The target is a helix-turn-helix domain-containing protein from Lachnospiraceae.

Target sequence: MPQTSHPISSDQEHAVLTVLSVADVAEYLCVGKNRVYELLNTGKLKGFRIGVAWKISQVALEAYILDASKL

Starting antibody Fv, numbered sequentially along each chain: VH: EVQLVQSGAEVKKPGESLRISCKGSGYDDDDDYFEWVRQMPGKGLEWMGDILLIAGITNYSPSFQGHVTISADKSISTAYLQWSSLKASDTAMYYCARIETDKDSGMQYWGQGTLVTVSS VL: DIVMTQTPLSLPVTPGEPASISCKSSQSLLHKIFNINLLTWYLQKPGQSPQLLIYWGSNRDSGVPDRFSGSGSGTDFTLKISRVEAEDVGVYYCQNSLEGTFTFGQGTKLEIK

Here is the predicted structure of the unmutated complex.
Amino acid sequence: MPQTSHPISSDQEHAVLTVLSVADVAEYLCVGKNRVYELLNTGKLKGFRIGVAWKISQVALEAYILDASKL
Amino acid sequence: EVQLVQSGAEVKKPGESLRISCKGSGYDDDDDYFEWVRQMPGKGLEWMGDILLIAGITNYSPSFQGHVTISADKSISTAYLQWSSLKASDTAMYYCARIETDKDSGMQYWGQGTLVTVSS
Amino acid sequence: DIVMTQTPLSLPVTPGEPASISCKSSQSLLHKIFNINLLTWYLQKPGQSPQLLIYWGSNRDSGVPDRFSGSGSGTDFTLKISRVEAEDVGVYYCQNSLEGTFTFGQGTKLEIK
Repeated sequence: MPQTSHPISSDQEHAVLTVLSVADVAEYLCVGKNRVYELLNTGKLKGFRIGVAWKISQVALEAYILDASKL
Repeated sequence: EVQLVQSGAEVKKPGESLRISCKGSGYDDDDDYFEWVRQMPGKGLEWMGDILLIAGITNYSPSFQGHVTISADKSISTAYLQWSSLKASDTAMYYCARIETDKDSGMQYWGQGTLVTVSS
Repeated sequence: DIVMTQTPLSLPVTPGEPASISCKSSQSLLHKIFNINLLTWYLQKPGQSPQLLIYWGSNRDSGVPDRFSGSGSGTDFTLKISRVEAEDVGVYYCQNSLEGTFTFGQGTKLEIK
């Protein structure tokens, strides 16, 4: 799991979901961005879109890692 | 400066194949989408589909799925739109456009258009 | 499919007067997590490629004059031109980008009368 060294501020009263970009996931998994896009396109990594931009919840990344590790 | 340069106008007959191109330059990032937009004579804009060059991933409008092929050669920053068998109803202006993935601010850059005329 | 409906389809305007164009979508374009309306406005001047005017419902693209403004949320959006100039003639399109696909409105032709 990526851990930010600077968690999102708690000034908001609502729960804040940790949301990652393609670049964040690529850095975390030590792979190229093209590989992350392939994972999103095939559905192996769950994500959602704002227009064309992909966003990935931390929970979805954790689920991918568990599944890929056959756990 | 960002530029999208499209291939020249085409005059074809029904049943012929065609590939038109859109070459991008003037930017460093290659994980943006290249969009294809059709404009039939006297009509409005229609999104056909796109391609993410870095991964070669395509998305098609349902209206165009199976009717055209979108492809790319990322080594030369070029996207392609291809028909295997043209119809007279394919007569239109075809634009390419670019969307930056990190800003999601819409189709900010447009090519000059490629006029395709299909007549018997 | 999301249907984008523009009104009016033709808009004759006297130079210096305001203009207003409506765009309605068949579904809400508001992304609740980021509070962003996935609605874009374009202008296609005669003989030219389209150009981006407004993104996210109300944000002007770089270089777009401040006489252009976008407003609205959810399903109802408006593009306003506070004082129409001769260079503003052309066809205006709204567009949704919900779920990474795109649908354009029919276009509104703005003309000098």

Every structure here is predicted, and every statement about binding is drawn from those predictions rather than from measurement.

Problem: Heavy Asp104, in CDR-H3, rests against target Ala53. What does the replacement Asp104Asn do?

Solution: The candidate is more likely to bind, by the model, and becomes the working design. Asn104 hydrogen-bonds to the backbone of target Ile50 and Val52. Unlike a charged aspartate, its amide can donate hydrogen bonds as well as accept them, which probably suits this exposed backbone.

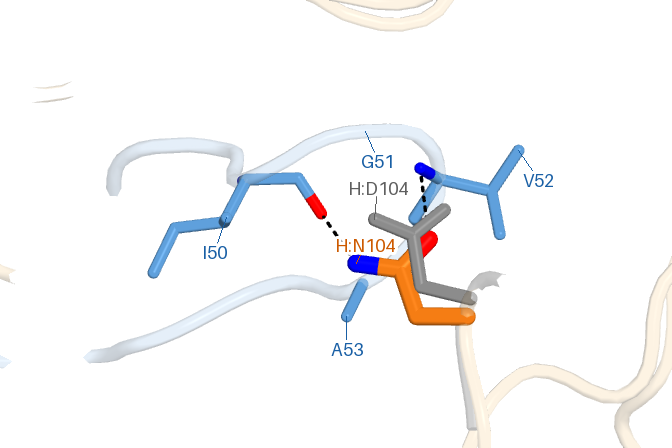
Heavy Asp104Asn beside target Ile50, Gly51, Val52 and Ala53, with the old side chain gray, the new one orange and target residues blue. Throughout, dashed lines are the polar contacts of just the one model drawn; only those that persist from model to model count as bonds in the text.

Problem: Light Leu98, in CDR-L3, shares a backbone hydrogen bond with target Gly51. How does Leu98Ile fare?

Solution: Predicted binding is essentially unchanged, so Leu98 stays. Ile98 has no lasting contact with the target, which suggests that this hydrogen bond is not decisive.

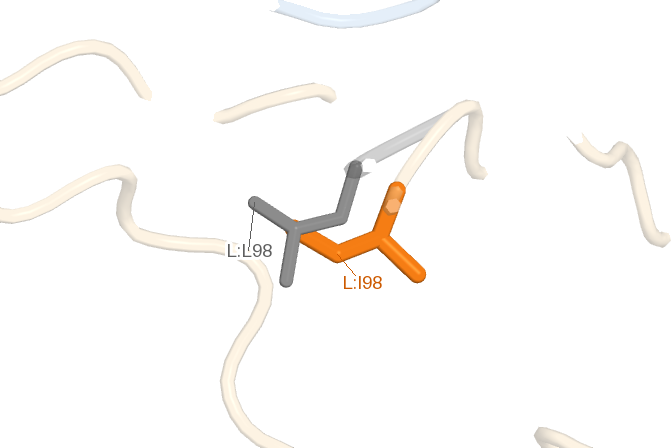
Light Leu98Ile, with no target residue near enough to draw.

Problem: Neither heavy Gly56 in CDR-H2 nor heavy Asp102 in CDR-H3 touches the target consistently. What follows from Gly56Leu together with Asp102Glu?

Solution: The predicted effect is positive, and both replacements join the working design. The new residues also stay clear of the target, so contacts do not explain the gain. A change in loop shape is possible, but neither replacement can be credited individually.

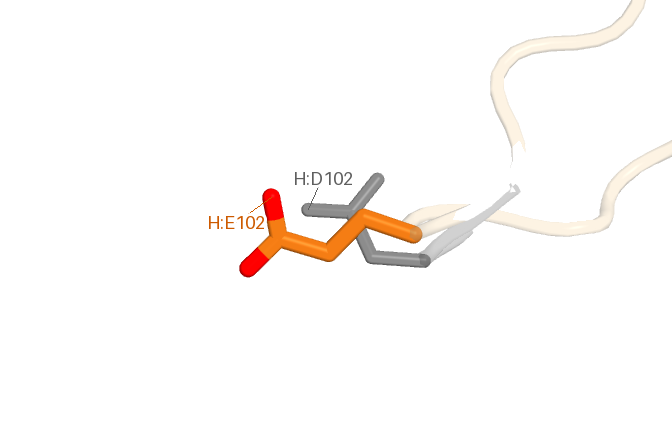
Heavy Asp102Glu, with no target residue within drawing range.

Problem: Heavy Tyr33, in CDR-H1, hydrogen-bonds to target Arg49 and lies against Val52. Light Phe34, in CDR-L1, contacts target Val19, Phe48, Ile50 and Lys55. What happens with heavy Tyr33Phe plus light Phe34Asp?

Solution: This candidate is expected to be a weaker binder and is dropped. Heavy Phe33 keeps target Val52 but lacks the hydroxyl to bond with Arg49. Light Asp34 reaches only target Ile50, and heavy Ile54 loses target Lys33. Both the missing hydrogen bond and a charge placed on a largely hydrophobic patch could contribute.

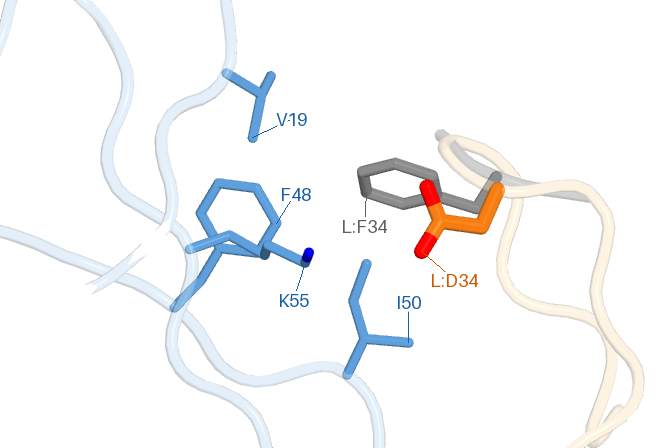
Light Phe34Asp with target Val19, Phe48, Ile50 and Lys55.

Problem: Light Leu38, in CDR-L1, sits against target Ile50 and Gly51. How does Leu38Met compare?

Solution: The calculation favors it, and Met38 is carried forward. It touches only target Ile50, while light Phe34 lets go of target Val19, so added contact is not the explanation. The flexible, unbranched methionine may simply fit more comfortably against Ile50.

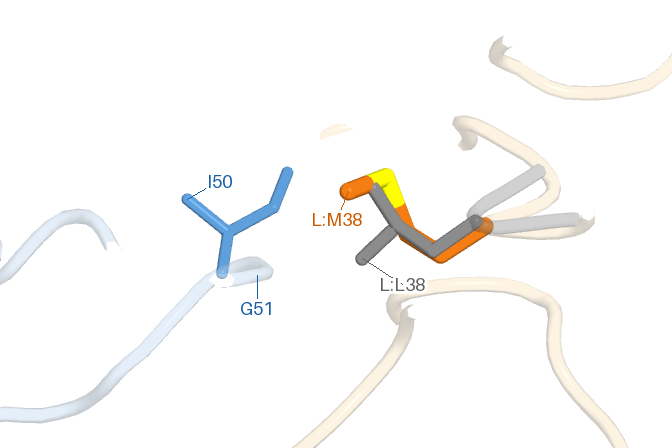
Light Leu38Met next to target Ile50 and Gly51.

Problem: Heavy Thr101, in CDR-H3, contacts target Ala53. In CDR-L1, light Ile36 contacts target Ile50, while light Leu39 has no regular partner on the target. What comes of combining heavy Thr101Val with light Ile36Leu and Leu39Val?

Solution: A stronger binder is expected, and the working design takes all three. Heavy Val101 stays on target Ala53, light Leu36 only grazes Ile50, and light Val39 remains out of contact. In CDR-H2, heavy Ala55 gains target Tyr37 and heavy Ile54 loses target Asn34. Trading threonine's hydroxyl for a methyl may suit the nonpolar alanine, though the gain belongs to the group.

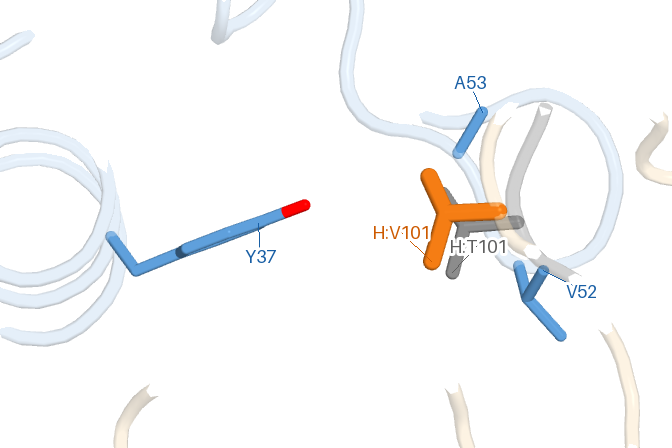
Heavy Thr101Val with target Tyr37, Val52 and Ala53.

Problem: Light Ser97, in CDR-L3, just brushes target Gly51. What is the effect of Ser97Leu?

Solution: The predicted effect is negative, so Ser97 remains. Leu97 forms a backbone hydrogen bond with target Gly51, and heavy Ile54 regains target Asn34. However, heavy Tyr33 loses its bond to target Arg49, and heavy Ala55 leaves target Tyr37. The larger side chain may shift the binder enough to cost more than it adds.

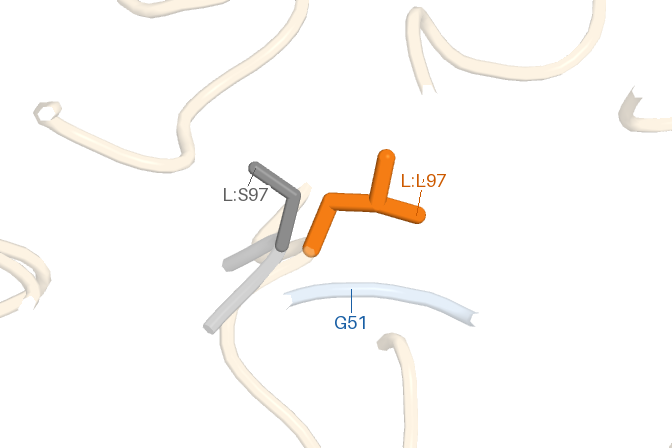
Light Ser97Leu beside target Gly51.

Problem: Light Leu98 still has its backbone hydrogen bond to target Gly51. What does Leu98Ser do?

Solution: By the model, the candidate is less likely to bind, and it is set aside. The hydrogen bond survives, while heavy Ala55 loses target Tyr37 and heavy Ile54 gains target Asn34. Isoleucine lost this bond at no predicted cost, so hydrophobic bulk at light position 98 may matter more, perhaps by supporting the loop.

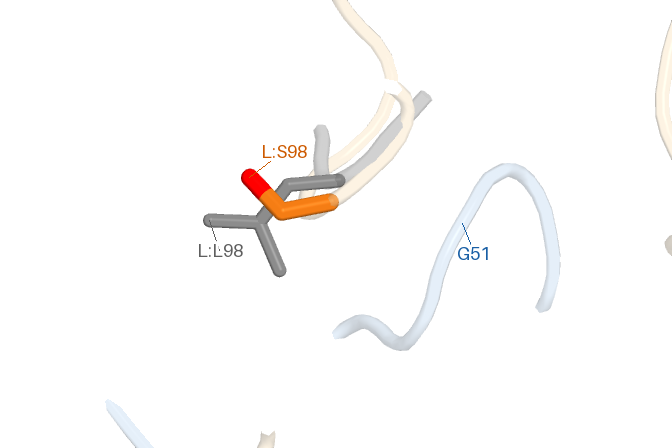
Light Leu98Ser beside target Gly51.

Problem: Heavy Asp31, in CDR-H1, lies against target Lys33 and Tyr37, forming a salt bridge with the lysine and a hydrogen bond with the tyrosine. How does Asp31Phe fare?

Solution: The calculation strongly disfavors it, and Asp31 stays. Phe31 holds no stable contact with the target, and heavy Ala55 slips off target Tyr37. A phenyl ring offers neither the negative charge nor the oxygen acceptors that this face of the helix appears to need.

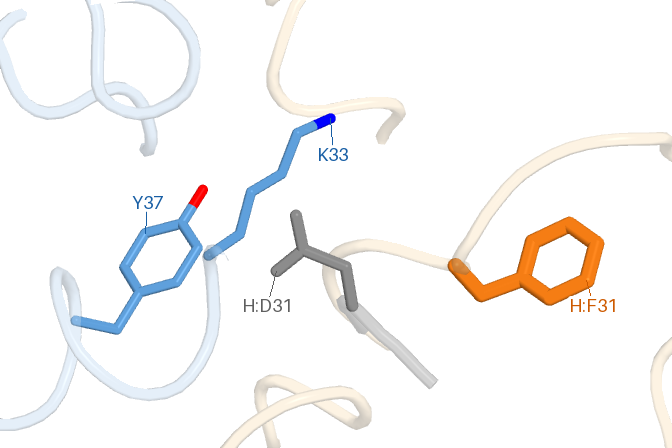
Heavy Asp31Phe with target Lys33 and Tyr37.

Problem: Heavy Leu52, in CDR-H2, rests on target Tyr37, while heavy Lys103, in CDR-H3, has no steady partner on the target. What results from Leu52Asn with Lys103Arg?

Solution: The pair is expected to make a weaker binder and is not kept. Asn52 still meets Tyr37, and Arg103 stays out of contact. Heavy Ile54 picks up target Asn34, and light Phe34 picks up target Val19. A polar amide may cover the tyrosine ring less well than leucine, but either replacement could be responsible.

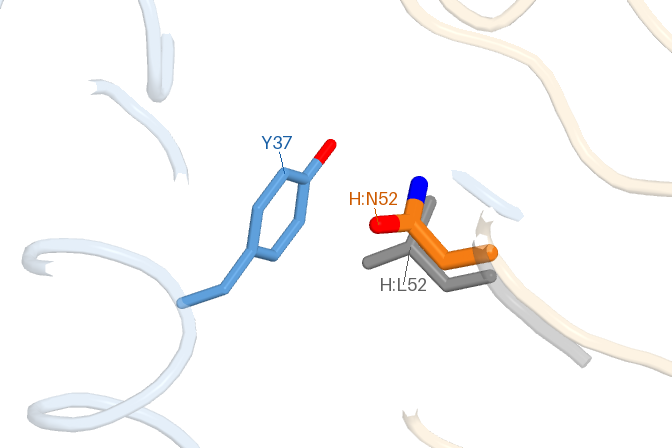
Heavy Leu52Asn against target Tyr37.

Problem: In CDR-H2, heavy Leu52 contacts target Tyr37, heavy Leu53 has no consistent target contact, and heavy Ile54 touches target Lys33 and Tyr37. What do Leu52Asn, Leu53Met and Ile54Leu do together?

Solution: The model sees little difference, and the working design stands. Asn52 and Leu54 keep their predecessors' partners, and Met53 gains none. The replacements may each be neutral, or their effects may cancel.

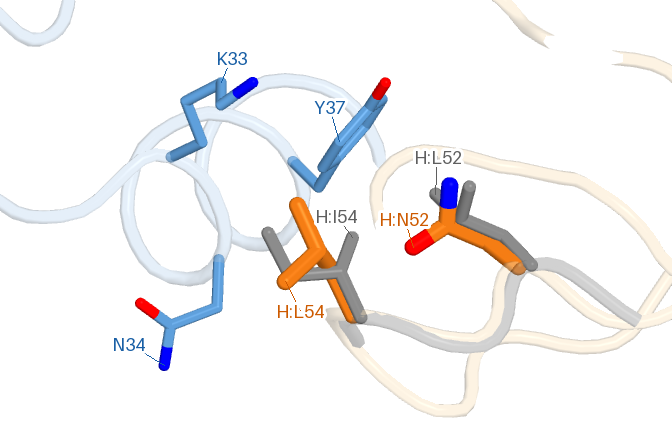
Heavy Ile54Leu and Leu52Asn with target Lys33, Asn34 and Tyr37.

Problem: Heavy Leu52 lies on target Tyr37. In CDR-L1, light His31 and Phe34 both contact target Phe48 and Ile50; His31 also hydrogen-bonds to the backbone of Arg49, and Phe34 reaches Lys55. What happens with heavy Leu52Tyr plus light His31Trp and Phe34Met?

Solution: The candidate is far less likely to bind, by the model, and is discarded. The prediction cannot place it reliably on the target, so there are no new contacts to interpret. The larger tyrosine or tryptophan might crowd the interface, but this candidate cannot show which replacement is at fault.

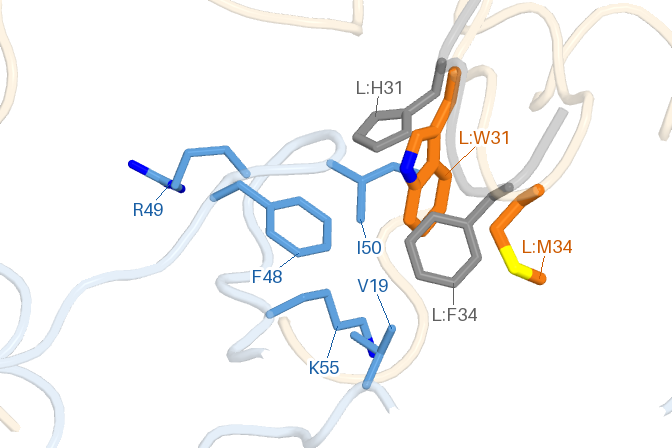
Light His31Trp and Phe34Met, laid onto the earlier design's pose, with target Val19, Phe48, Arg49, Ile50 and Lys55.

Problem: Heavy Tyr33 bonds to target Arg49 and leans on Val52. How does Tyr33Leu compare?

Solution: The predicted effect is strongly negative, so the tyrosine stays. Leu33 keeps target Val52 but loses the Arg49 bond. Heavy Ala55 leaves target Tyr37, heavy Ile54 gains target Asn34, and heavy Asn104 takes over target Ala53 from heavy Val101. Phenylalanine also lost the Arg49 bond in a disfavored candidate, so the hydroxyl probably matters, and the ring may help too.

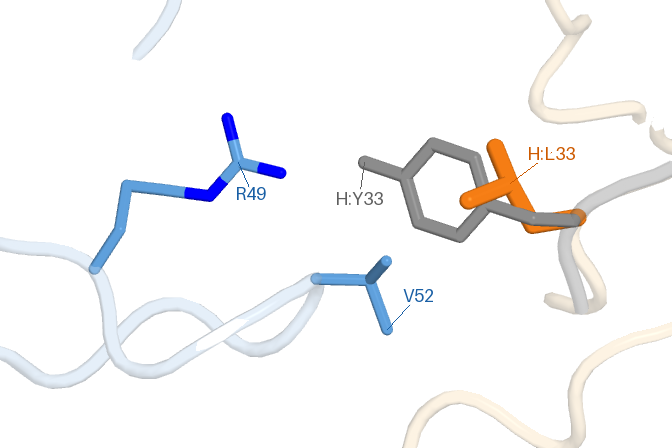
Heavy Tyr33Leu with target Arg49 and Val52.

Problem: Heavy Leu52 and Ile54 both touch target Tyr37, and Ile54 also touches Lys33. What do Leu52Asn and Ile54Leu do when heavy Leu53 is left alone?

Solution: The calculation disfavors the pair, and neither is adopted. Both positions keep their partners, but heavy Ala55 loses target Asn34. New contacts appear at the target's N-terminus, with heavy Asn104 and light Trp56 on Met1 and light Leu36 on Pro2, evidently without making up the loss. The same pair was neutral alongside heavy Leu53Met, so that methionine may compensate indirectly.

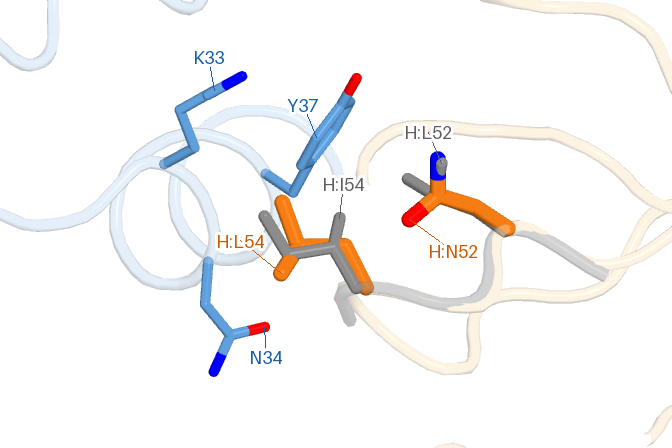
Heavy Ile54Leu and Leu52Asn near target Lys33, Asn34 and Tyr37.

Problem: Heavy Ile54 contacts target Lys33 and Tyr37, while heavy Lys103 makes no lasting target contact. What is the result of Ile54Leu with Lys103Arg?

Solution: Binding is expected to be weaker, and the working design is retained. Leu54 adds target Asn34, Arg103 still finds no partner, and heavy Ala55 loses target Tyr37. Leucine's different branching may alter how the loop sits on the helix, though the arginine cannot be ruled out.

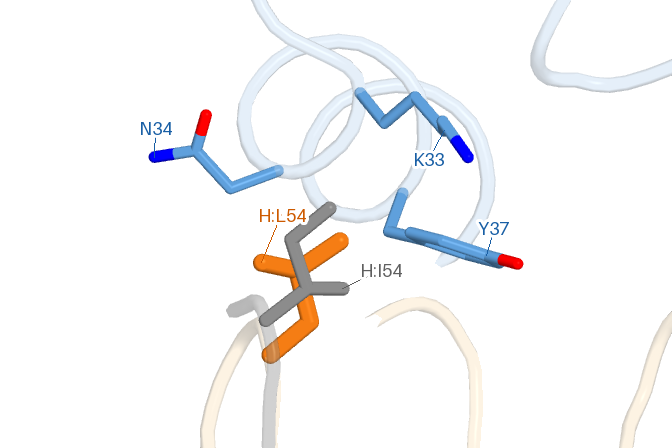
Heavy Ile54Leu with target Lys33, Asn34 and Tyr37.

Problem: Heavy Leu52 sits against target Tyr37. What does Leu52Tyr do on its own?

Solution: By the model, binding becomes much less likely, so Leu52 is kept. Again no dependable bound structure emerges. This replacement alone could account for the result of the earlier triple that contained it, leaving light His31Trp and Phe34Met unjudged. There is probably too little room here for an aromatic ring.

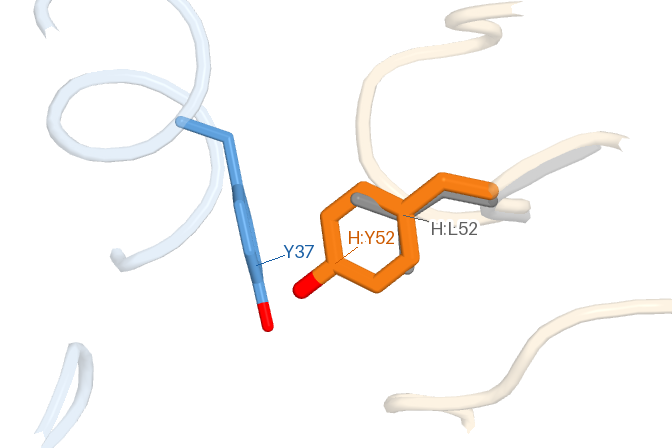
Heavy Leu52Tyr, laid onto the earlier design's pose, with target Tyr37.

Problem: Light His31 lies against target Phe48 and Ile50 and hydrogen-bonds to the backbone of Arg49. How does His31Asn fare?

Solution: It is disfavored by the calculation, and His31 remains. Asn31 keeps only target Ile50. Light Phe34 also loses target Phe48, and heavy Tyr33 loses its bond to Arg49. Heavy Ile54, heavy Asn104 and light Leu36 gain target Asn34, Met1 and Pro2, respectively. Histidine likely suits this site because its ring provides both a flat packing surface and a hydrogen-bonding group.

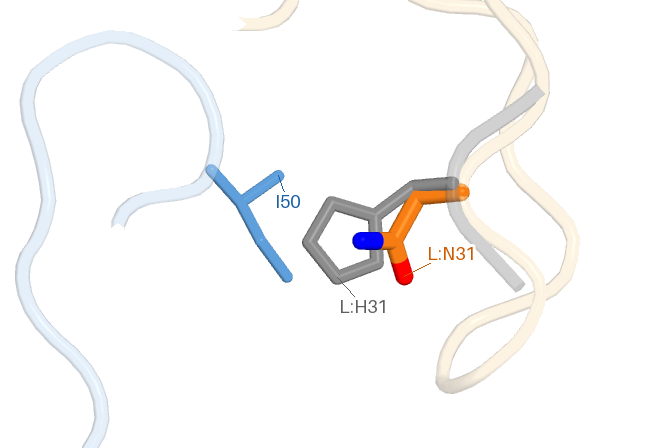
Light His31Asn with target Ile50, the old binder laid onto the new pose.

The best design overall is the sixth candidate, which carries heavy Gly56Leu, Thr101Val, Asp102Glu and Asp104Asn with light Ile36Leu, Leu38Met and Leu39Val. It is predicted to be far more likely to bind than the starting antibody, and its interface is modelled with confidence.

Final sequence: VH: EVQLVQSGAEVKKPGESLRISCKGSGYDDDDDYFEWVRQMPGKGLEWMGDILLIALITNYSPSFQGHVTISADKSISTAYLQWSSLKASDTAMYYCARIEVEKNSGMQYWGQGTLVTVSS VL: DIVMTQTPLSLPVTPGEPASISCKSSQSLLHKIFNLNMVTWYLQKPGQSPQLLIYWGSNRDSGVPDRFSGSGSGTDFTLKISRVEAEDVGVYYCQNSLEGTFTFGQGTKLEIK

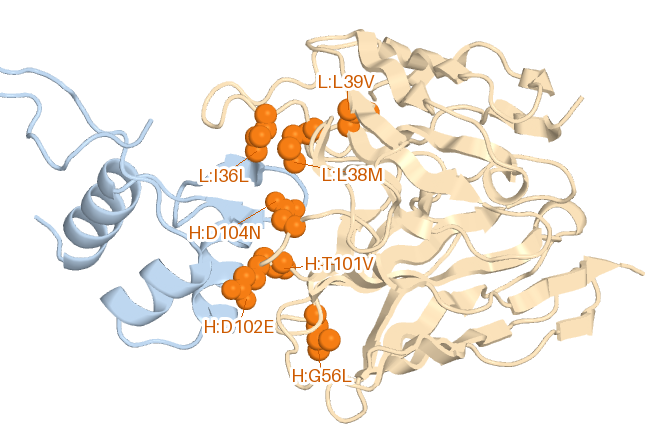
The whole final complex, with the target pale blue, the binder pale orange and side chains that differ from the start as orange spheres.

On the target's helix, the predictions favor an acidic side chain at heavy position 31 to pair with Lys33 and Tyr37. They also favor aliphatic residues, here heavy Leu52, Ile54, Ala55 and Ile57, across the face running from target Lys33 to Asn41.

On the target's strands and the turn between them, they favor heavy Tyr33 for Arg49 and a neutral amide at heavy position 104 for the backbone of Ile50 and Val52. The hydrophobic patch of target Phe48 and Ile50 is covered by the rings of light His31 and Phe34, supported by light Ile33 and the flexible Met38. Heavy Ile99, heavy Val101 and light Phe102 give nonpolar cover to target Val52 and Ala53.

The predictions argue against tyrosine at heavy position 52, leucine at light position 97, serine at light position 98, and giving up the polar bonds to target Lys33, Tyr37 or Arg49. Extra contacts alone are a poor guide, since several disfavored candidates gain them at target Asn34 or the N-terminus.